Binder edits against a Listeria DUF3958 family protein

A tryptophan in a loop stands out in the otherwise helical site considered here, on a DUF3958 family protein from Listeria. The target sequence may represent one domain of the protein, and the binder is a 68-residue miniprotein with three helices. All structures and binding effects below are predictions, plausible but never measured.

Target: MDRFQEITNQINDTQQAFYDVERQERKLESTKVQFEEILNQKEQLFFDINRTWLVGDMAYRTSDNQNDIRRYQDRFMNELMNEYDEIRNKKRYYQDQEEDLIFQRKKIREEENK

Starting binder: MSRREARELRRRFRAFAAAILRYLRSRSSRRIRDGLRRRLRDIEIRLRVLEENGGDPSAEAAIRAALR

The predicted pose of the binder on its target:
Amino acid sequence: MDRFQEITNQINDTQQAFYDVERQERKLESTKVQFEEILNQKEQLFFDINRTWLVGDMAYRTSDNQNDIRRYQDRFMNELMNEYDEIRNKKRYYQDQEEDLIFQRKKIREEENK
Amino acid sequence: MSRREARELRRRFRAFAAAILRYLRSRSSRRIRDGLRRRLRDIEIRLRVLEENGGDPSAEAAIRAALR
Repeated sequence: MDRFQEITNQINDTQQAFYDVERQERKLESTKVQFEEILNQKEQLFFDINRTWLVGDMAYRTSDNQNDIRRYQDRFMNELMNEYDEIRNKKRYYQDQEEDLIFQRKKIREEENK
Repeated sequence: MSRREARELRRRFRAFAAAILRYLRSRSSRRIRDGLRRRLRDIEIRLRVLEENGGDPSAEAAIRAALR
């Protein structure tokens, strides 16, 4: 297999890797949308629950539980944000790699035509 | 609030709790899910007692007994 074909195969692999990252990104977007819909339901429910217990020990305990649930929510959102950052980095990496490989292949073709 | 209103609030909360736990089953650690499940169960028990006491939010002793 000559160098031109070897680099062509690497370009194809890099393109496939980029498409796989885009698929991962769409799954992550769907996950985020689903979670945001659930959080909207949560806020409506917590508003109604809080109207039931306005004062006293019950209000405190209910609020404390809601704060704990919100802390779990924040952890999950932070994990999603980190995944978005990784996807952005991978997309840039494969785009740069494809550009470099295409340039290398062009140089090989130019040398062969000398 | 009325018993019927308390029953509806409890039903809505149970649906939400099932949805978020199902959503997180493949997306979070067992530790996070177990911690969340405990907090959701505490709130659901309070809503159950509210319903059983006719929607009376002042039934603190009954709620404390149910949470033991």

Every edit is made in the binder. Each design is built on and compared with the baseline, the best sequence so far, and its edits are dropped unless it becomes the new baseline.

Design 1. Ile32Pro, Leu36Glu and Leu47Arg together underperform by a wide margin in silico. In the baseline, these helix 2 residues cover target Tyr72, Ile69, Ile49 and Trp53; the variant has no reliable placement. Proline can distort a helix and charges suit nonpolar surfaces poorly, but no single edit can be blamed.

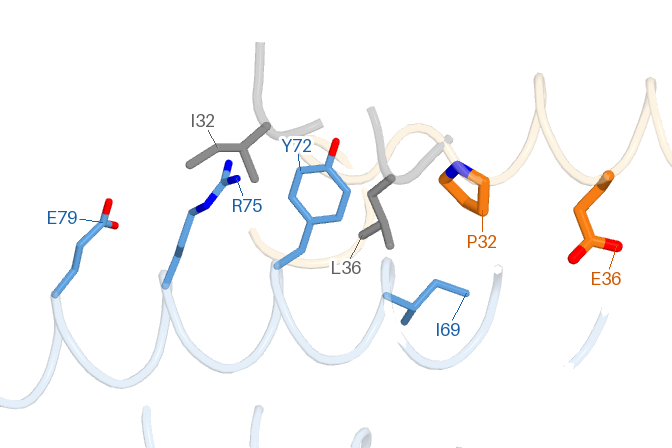
Leu36Glu and Ile32Pro, overlaid on the earlier pose near target Ile69, Tyr72 and Arg75, with old side chains gray, new ones orange and target residues blue. Here and below, any dashes link polar atoms that lie close in one sampled model; the text follows the consensus of the predictions, so the two can differ.

Design 2. Arg64Gln, in helix 3, leaves predicted affinity about the same. Arginine forms a salt bridge with target Asp57 but lies near the positive target Arg61, which glutamine only grazes. Losing an attraction and a repulsion together may cancel out.

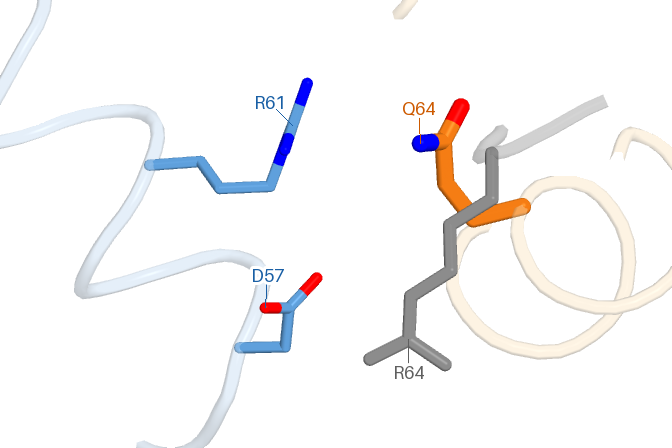
Arg64Gln with target Asp57 and Arg61.

Design 3. Ala19Arg, Leu50Val and Pro57Val come out behind in the prediction. Binder Arg19 adds a salt bridge to target Glu37 and a hydrogen bond to target Gln41, and Val57 keeps the backbone hydrogen bond to target Trp53. However, binder Val50 no longer reaches target Thr52, and binder Leu47 loses target Ile49. Looser packing here may outweigh the polar gains.

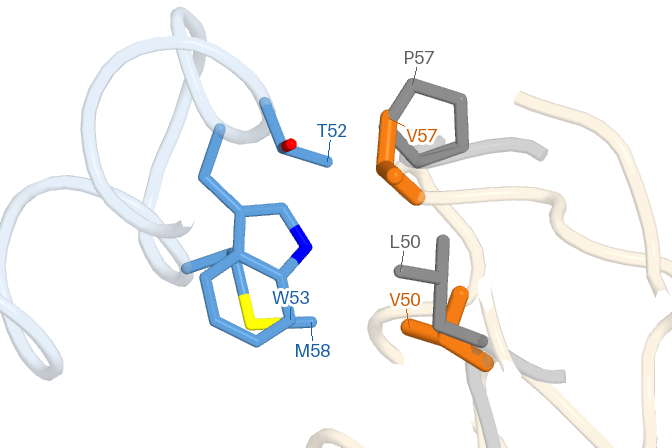
Pro57Val and Leu50Val with target Thr52, Trp53 and Met58.

Design 4. Leu9Ile is disfavored by the calculation. The helix 1 leucine rests on target Ile49, whereas with isoleucine the binder's position becomes uncertain. The two are equal in size and both nonpolar, so shape probably matters here.

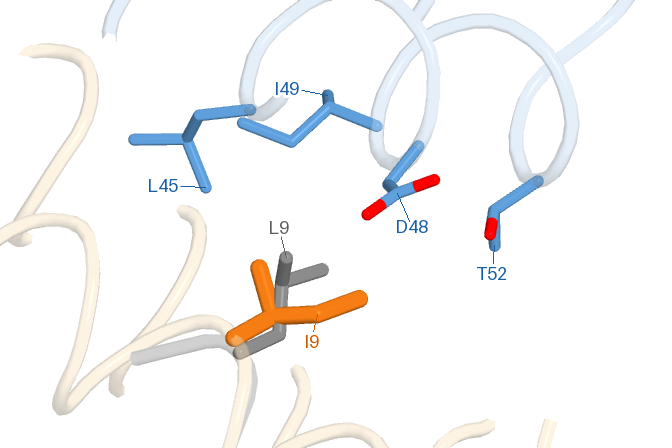
Leu9Ile with target Leu45, Asp48, Ile49 and Thr52.

Design 5. With Leu50Ile, predicted affinity is far lower. Leucine in helix 2 fits against target Thr52 and Trp53, and the variant yields no dependable complex. Isoleucine, like the valine of design 3, branches next to the backbone, which may suit this spot poorly.

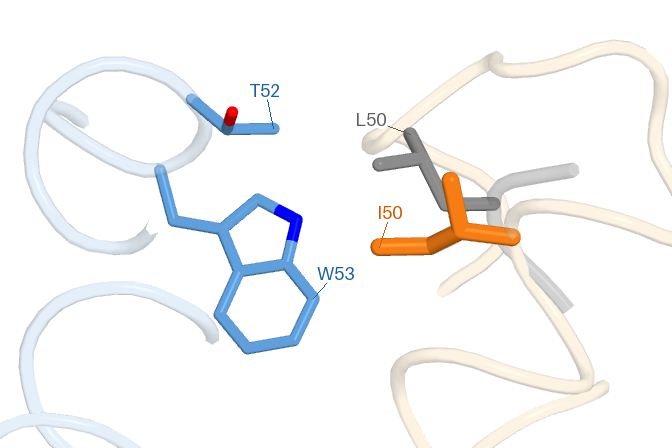
Leu50Ile with target Thr52 and Trp53.

Design 6. Arg27Leu comes out level in the prediction. The helix 1 arginine only brushes target Thr31, Gln34 and Glu79, while leucine settles on target Phe76. Other contacts are traded, with binder Phe13 moving from target Ile49 to Phe46 and binder Ile20 losing target Ile38, perhaps offsetting the gain.

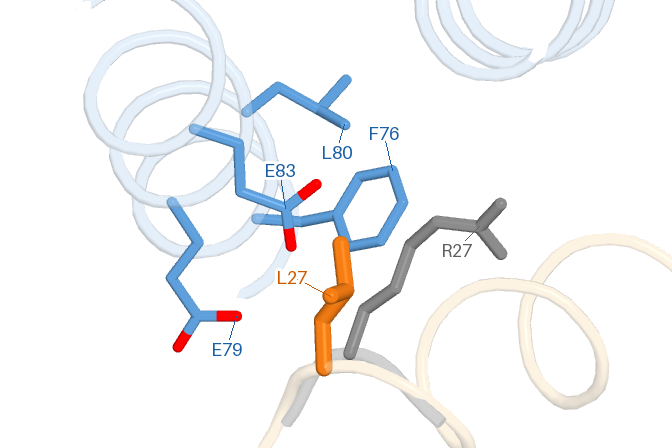
Arg27Leu near target Phe76, Glu79 and Leu80, with the old binder overlaid on the new pose.

Design 7. Leu24Phe, Arg27Met and Ile32Thr outperform the baseline in silico, and all three are carried forward. Binder Phe24 spans target Tyr72 and Phe76, where leucine reaches only Phe76. Binder Met27 lies against target Phe76 and Glu79, and binder Thr32 keeps target Tyr72 while adding a hydrogen bond to target Arg75. Fuller coverage of the aromatic patch is a plausible cause, though this design cannot apportion credit.

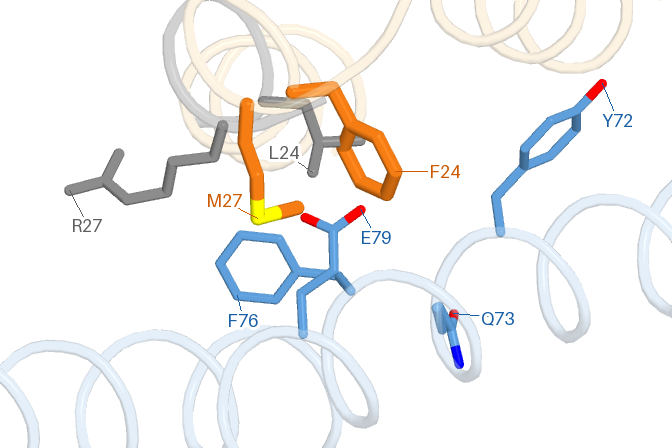
Arg27Met and Leu24Phe near target Tyr72, Phe76 and Glu79, with the old binder overlaid on the new pose.

Design 8. Leu9Glu falls far behind in the prediction. Leucine's contact with target Ile49 gives way to a complex that cannot be placed with confidence. A carboxylate is presumably ill suited to this nonpolar spot, particularly with target Asp48 next door.

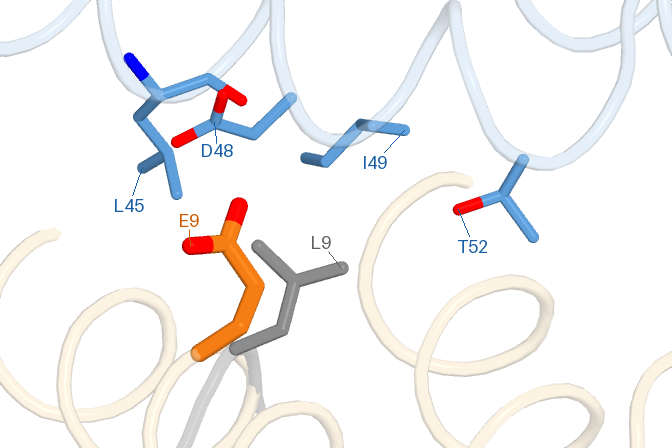
Leu9Glu, overlaid on the earlier pose near target Leu45, Asp48 and Ile49.

Design 9. Phe24Val lowers predicted affinity. Phenylalanine bridges target Tyr72 and Phe76, but valine holds no consistent contact with the target. It appears too short to reach the rings.

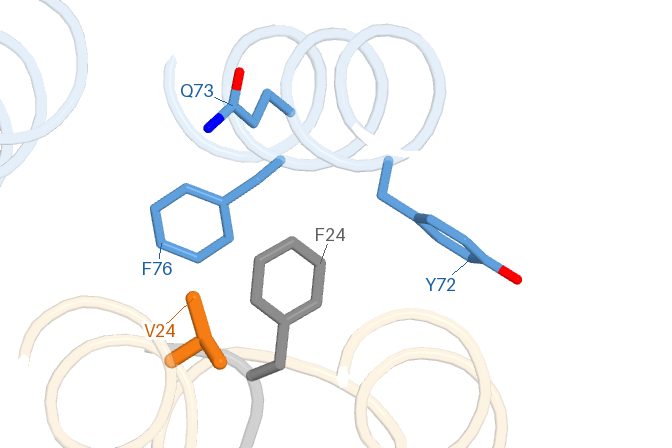
Phe24Val with target Tyr72, Gln73 and Phe76.

Design 10. Leu9Phe underperforms in silico. The binder adopts a different pose, in which position 9 leaves target Ile49 for target Phe35, Lys42, Ile69, Tyr72 and Gln73. The ring may not fit the original spot, and leucine remains preferred over a larger residue, an isomer and an acid.

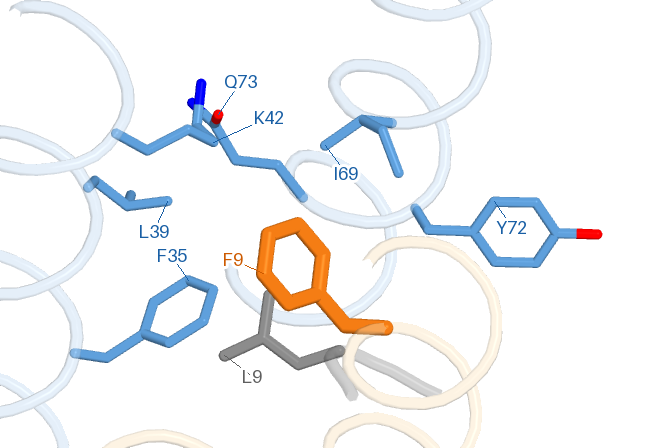
Leu9Phe near target Phe35, Lys42, Ile69 and Tyr72, with the old binder overlaid on the new pose.

Design 11. The calculation disfavors Arg12Glu. Arginine in helix 1 lies along target Leu45 and forms a salt bridge with target Asp48. Glutamate gives up both and puts a negative charge near that aspartate. This reversal likely explains the loss, despite new packing of binder Ile20 and Phe24 on target Phe35.

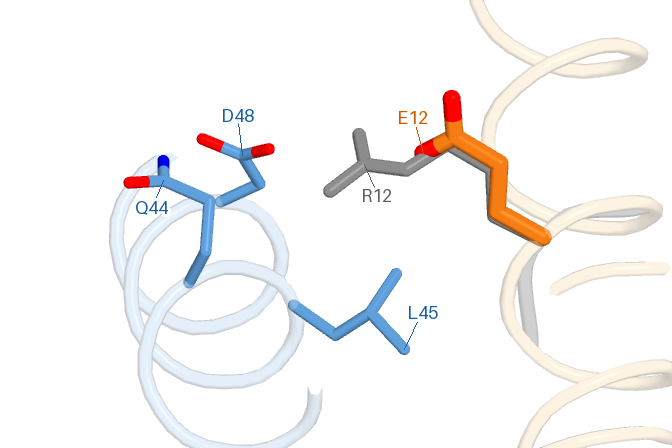
Arg12Glu with target Gln44, Leu45 and Asp48.

Design 12. Tyr23Leu comes out ahead in the prediction and joins the baseline. This helix 1 position loses its hydrogen bond to target Gln34 and its contact with target Thr31, yet still packs against target Gln34, Phe35, Ile38 and Phe76. Binder Ile20 regains target Ile38, and binder Met27 reaches target Leu28. The smaller side chain may let the helix seat more closely.

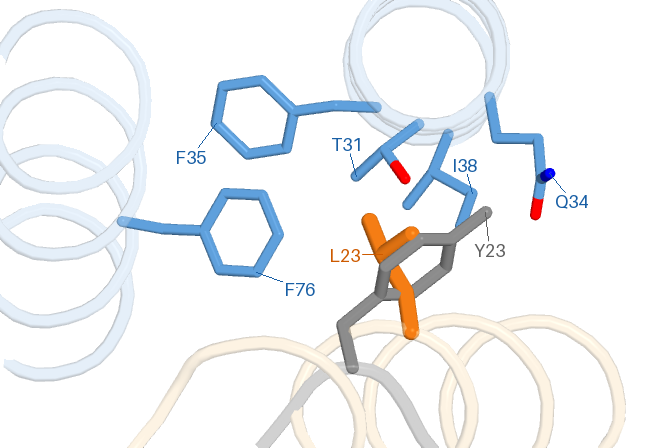
Tyr23Leu with target Thr31, Gln34, Phe35, Ile38 and Phe76.

Design 13. Thr32Met performs on a par with the baseline in silico. Threonine touches target Tyr72 and hydrogen-bonds to target Arg75, while methionine simply lies against Arg75. That hydrogen bond therefore seems replaceable.

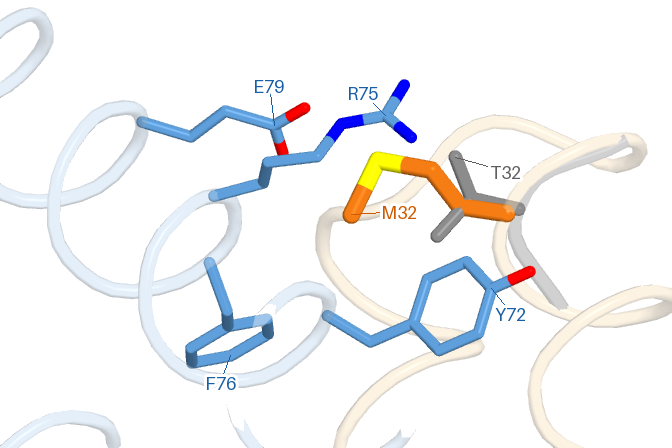
Thr32Met with target Tyr72 and Arg75.

Design 14. Ile43Phe makes little difference to predicted affinity. In helix 2, isoleucine contacts target Asn65, and the ring extends this to target Phe46, Ile49, Thr62 and Gln66. Meanwhile, binder Phe16 loses target Phe46, and binder Leu36 and Arg39 lose target Ile69. The extra bulk seems mainly to redistribute packing.

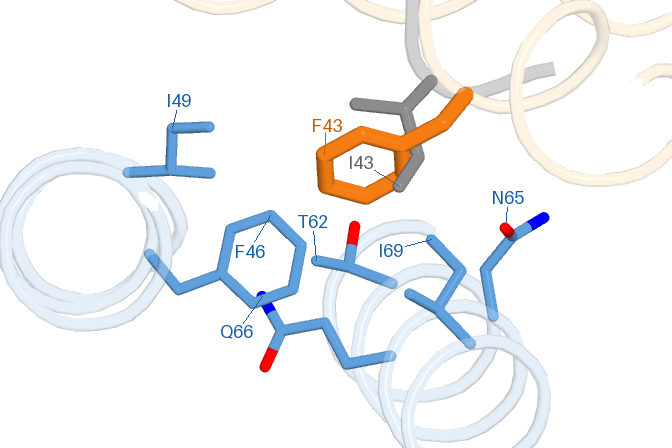
Ile43Phe with target Phe46, Ile49, Thr62 and Asn65.

Design 15. Arg46Met is favored by the calculation and becomes part of the baseline. The helix 2 arginine presses against target Arg61, a like charge, whereas methionine nestles among target Trp53, Met58 and Thr62. In helix 3, binder Ile63 gains target Trp53 and binder Leu67 gains target Arg61. Relieved repulsion and added nonpolar packing probably outweigh the losses, which include the hydrogen bond from binder Asp42 to target Asn65.

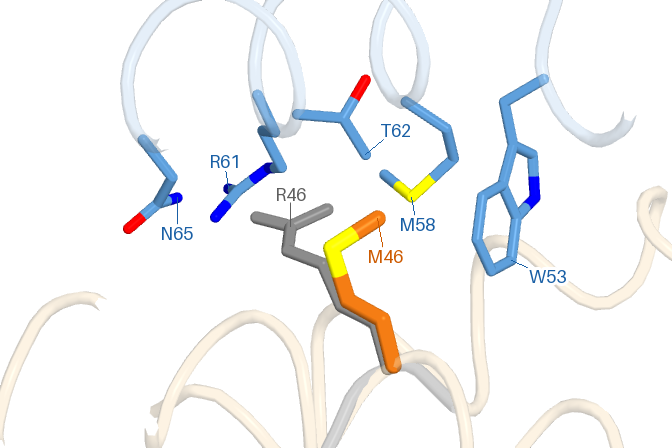
Arg46Met with target Trp53, Met58, Arg61 and Thr62.

Design 16. Phe16Trp, Leu23Asn and Glu60Gln are neither favored nor disfavored by the calculation. Binder Trp16 keeps phenylalanine's contacts with target Ile38, Lys42 and Leu45, adds Gln41 and Phe46, and hydrogen-bonds to the Ile38 backbone. Binder Asn23 keeps most of leucine's partners and hydrogen-bonds to the backbone of target Thr31, while binder Gln60 stays on target Met58. The edits may be individually neutral or may offset one another.

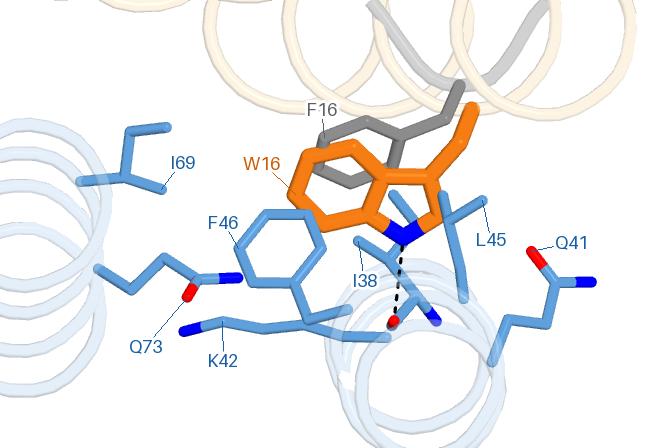
Phe16Trp with target Ile38, Gln41, Lys42, Leu45 and Phe46.

Design 17. With Phe13Asn, predicted affinity is essentially unchanged. The helix 1 ring covers target Leu45 and Ile49, and asparagine retains only Leu45. Binder Arg12 gains a hydrogen bond to the backbone of target Gln44, which may compensate, or the ring may simply contribute little.

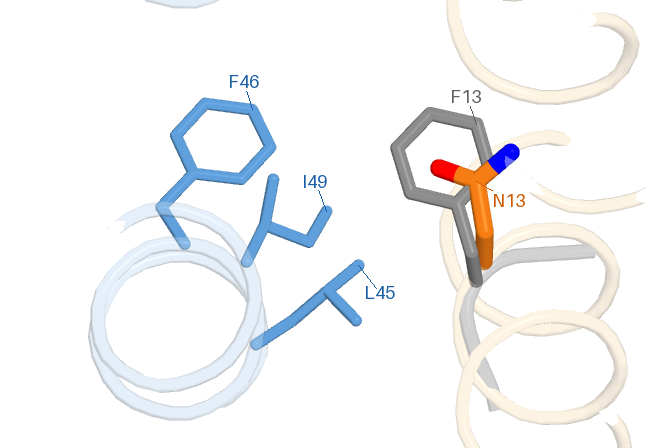
Phe13Asn with target Leu45, Phe46 and Ile49.

Design 18. Ser28Asp, Leu36Arg and Pro57Arg are strongly disfavored by the calculation. In the baseline, binder Ser28 skims target Phe76 from a loop, Leu36 sits on target Ile69 and Tyr72, and the loop residue Pro57 meets target Thr52 and Trp53. No convincing pose emerges for the variant. As in design 1, a charge at position 36 is suspect, but its effect is not isolated.

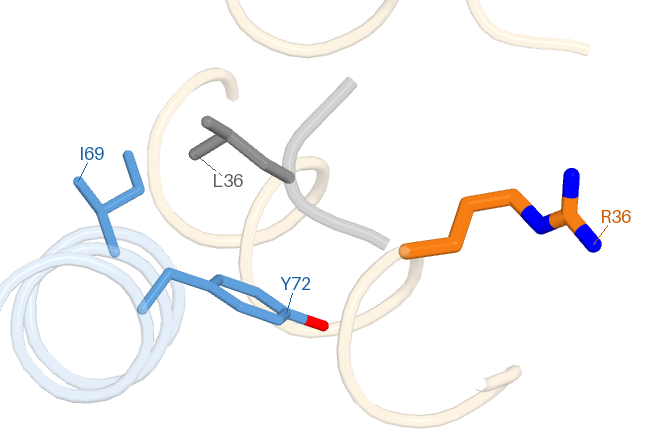
Leu36Arg, overlaid on the earlier pose near target Ile69 and Tyr72.

Design 19. Phe24Leu, a return to the starting residue, comes out behind in the prediction. Leucine keeps target Phe76 but loses target Tyr72. Together with the valine result, this suggests that a ring reaching both aromatics is worth keeping and contributed to the gain in design 7.

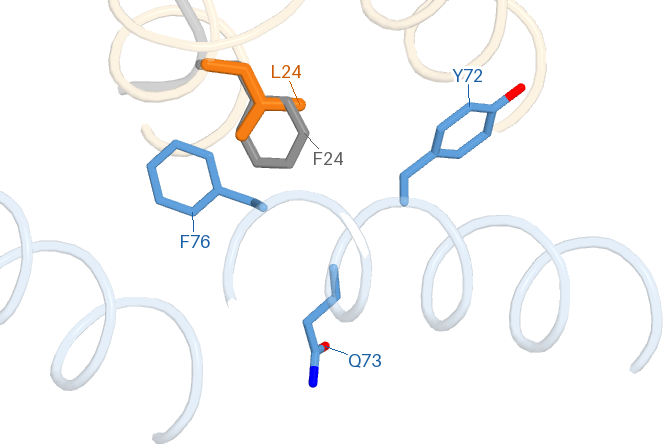
Phe24Leu with target Tyr72, Gln73 and Phe76.

The best sequence overall is design 15, which carries Tyr23Leu, Leu24Phe, Arg27Met, Ile32Thr and Arg46Met. It far outperforms the starting binder in silico, and its interface is predicted with confidence.

Final binder: MSRREARELRRRFRAFAAAILRLFRSMSSRRTRDGLRRRLRDIEIMLRVLEENGGDPSAEAAIRAALR

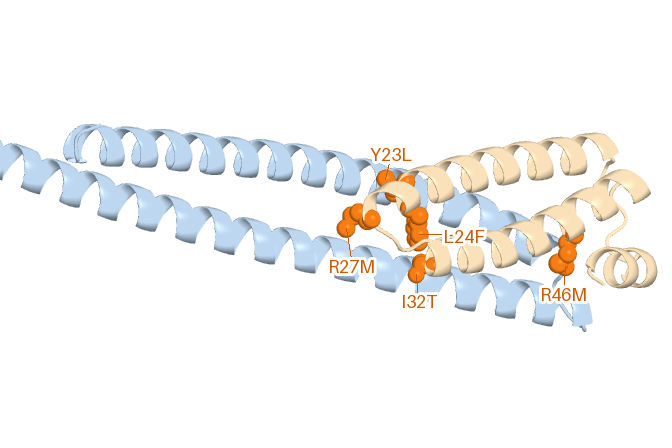
The final complex, with the target pale blue, the binder pale orange and side chains that differ from the start as orange spheres.

The predictions favor a binder that covers two largely nonpolar regions of this target with well-fitted side chains. Around target Ile49 and Trp53, they favor leucine at binder positions 9 and 50 and methionine rather than arginine at 46, with Leu47, Pro57 and Ile63 completing the modelled packing. Around target Phe35, Ile38, Tyr72 and Phe76, they favor leucine over tyrosine at binder position 23 and phenylalanine at 24, flanked by Met27 and Leu36. Between these regions, binder Phe16 rests on target Ile38 and Leu45, and arginine is preferred to glutamate at binder position 12, opposite target Asp48.

Binder positions 13, 32, 43 and 64 each tolerate the single edit tested, and added contacts alone do not reliably raise predicted affinity. The calculations argue against isoleucine at binder position 9 or 50, a bulky ring at 9, a smaller aliphatic residue at 24, charges on the nonpolar contact face, and like charges at 12 and 46 facing target Asp48 and Arg61.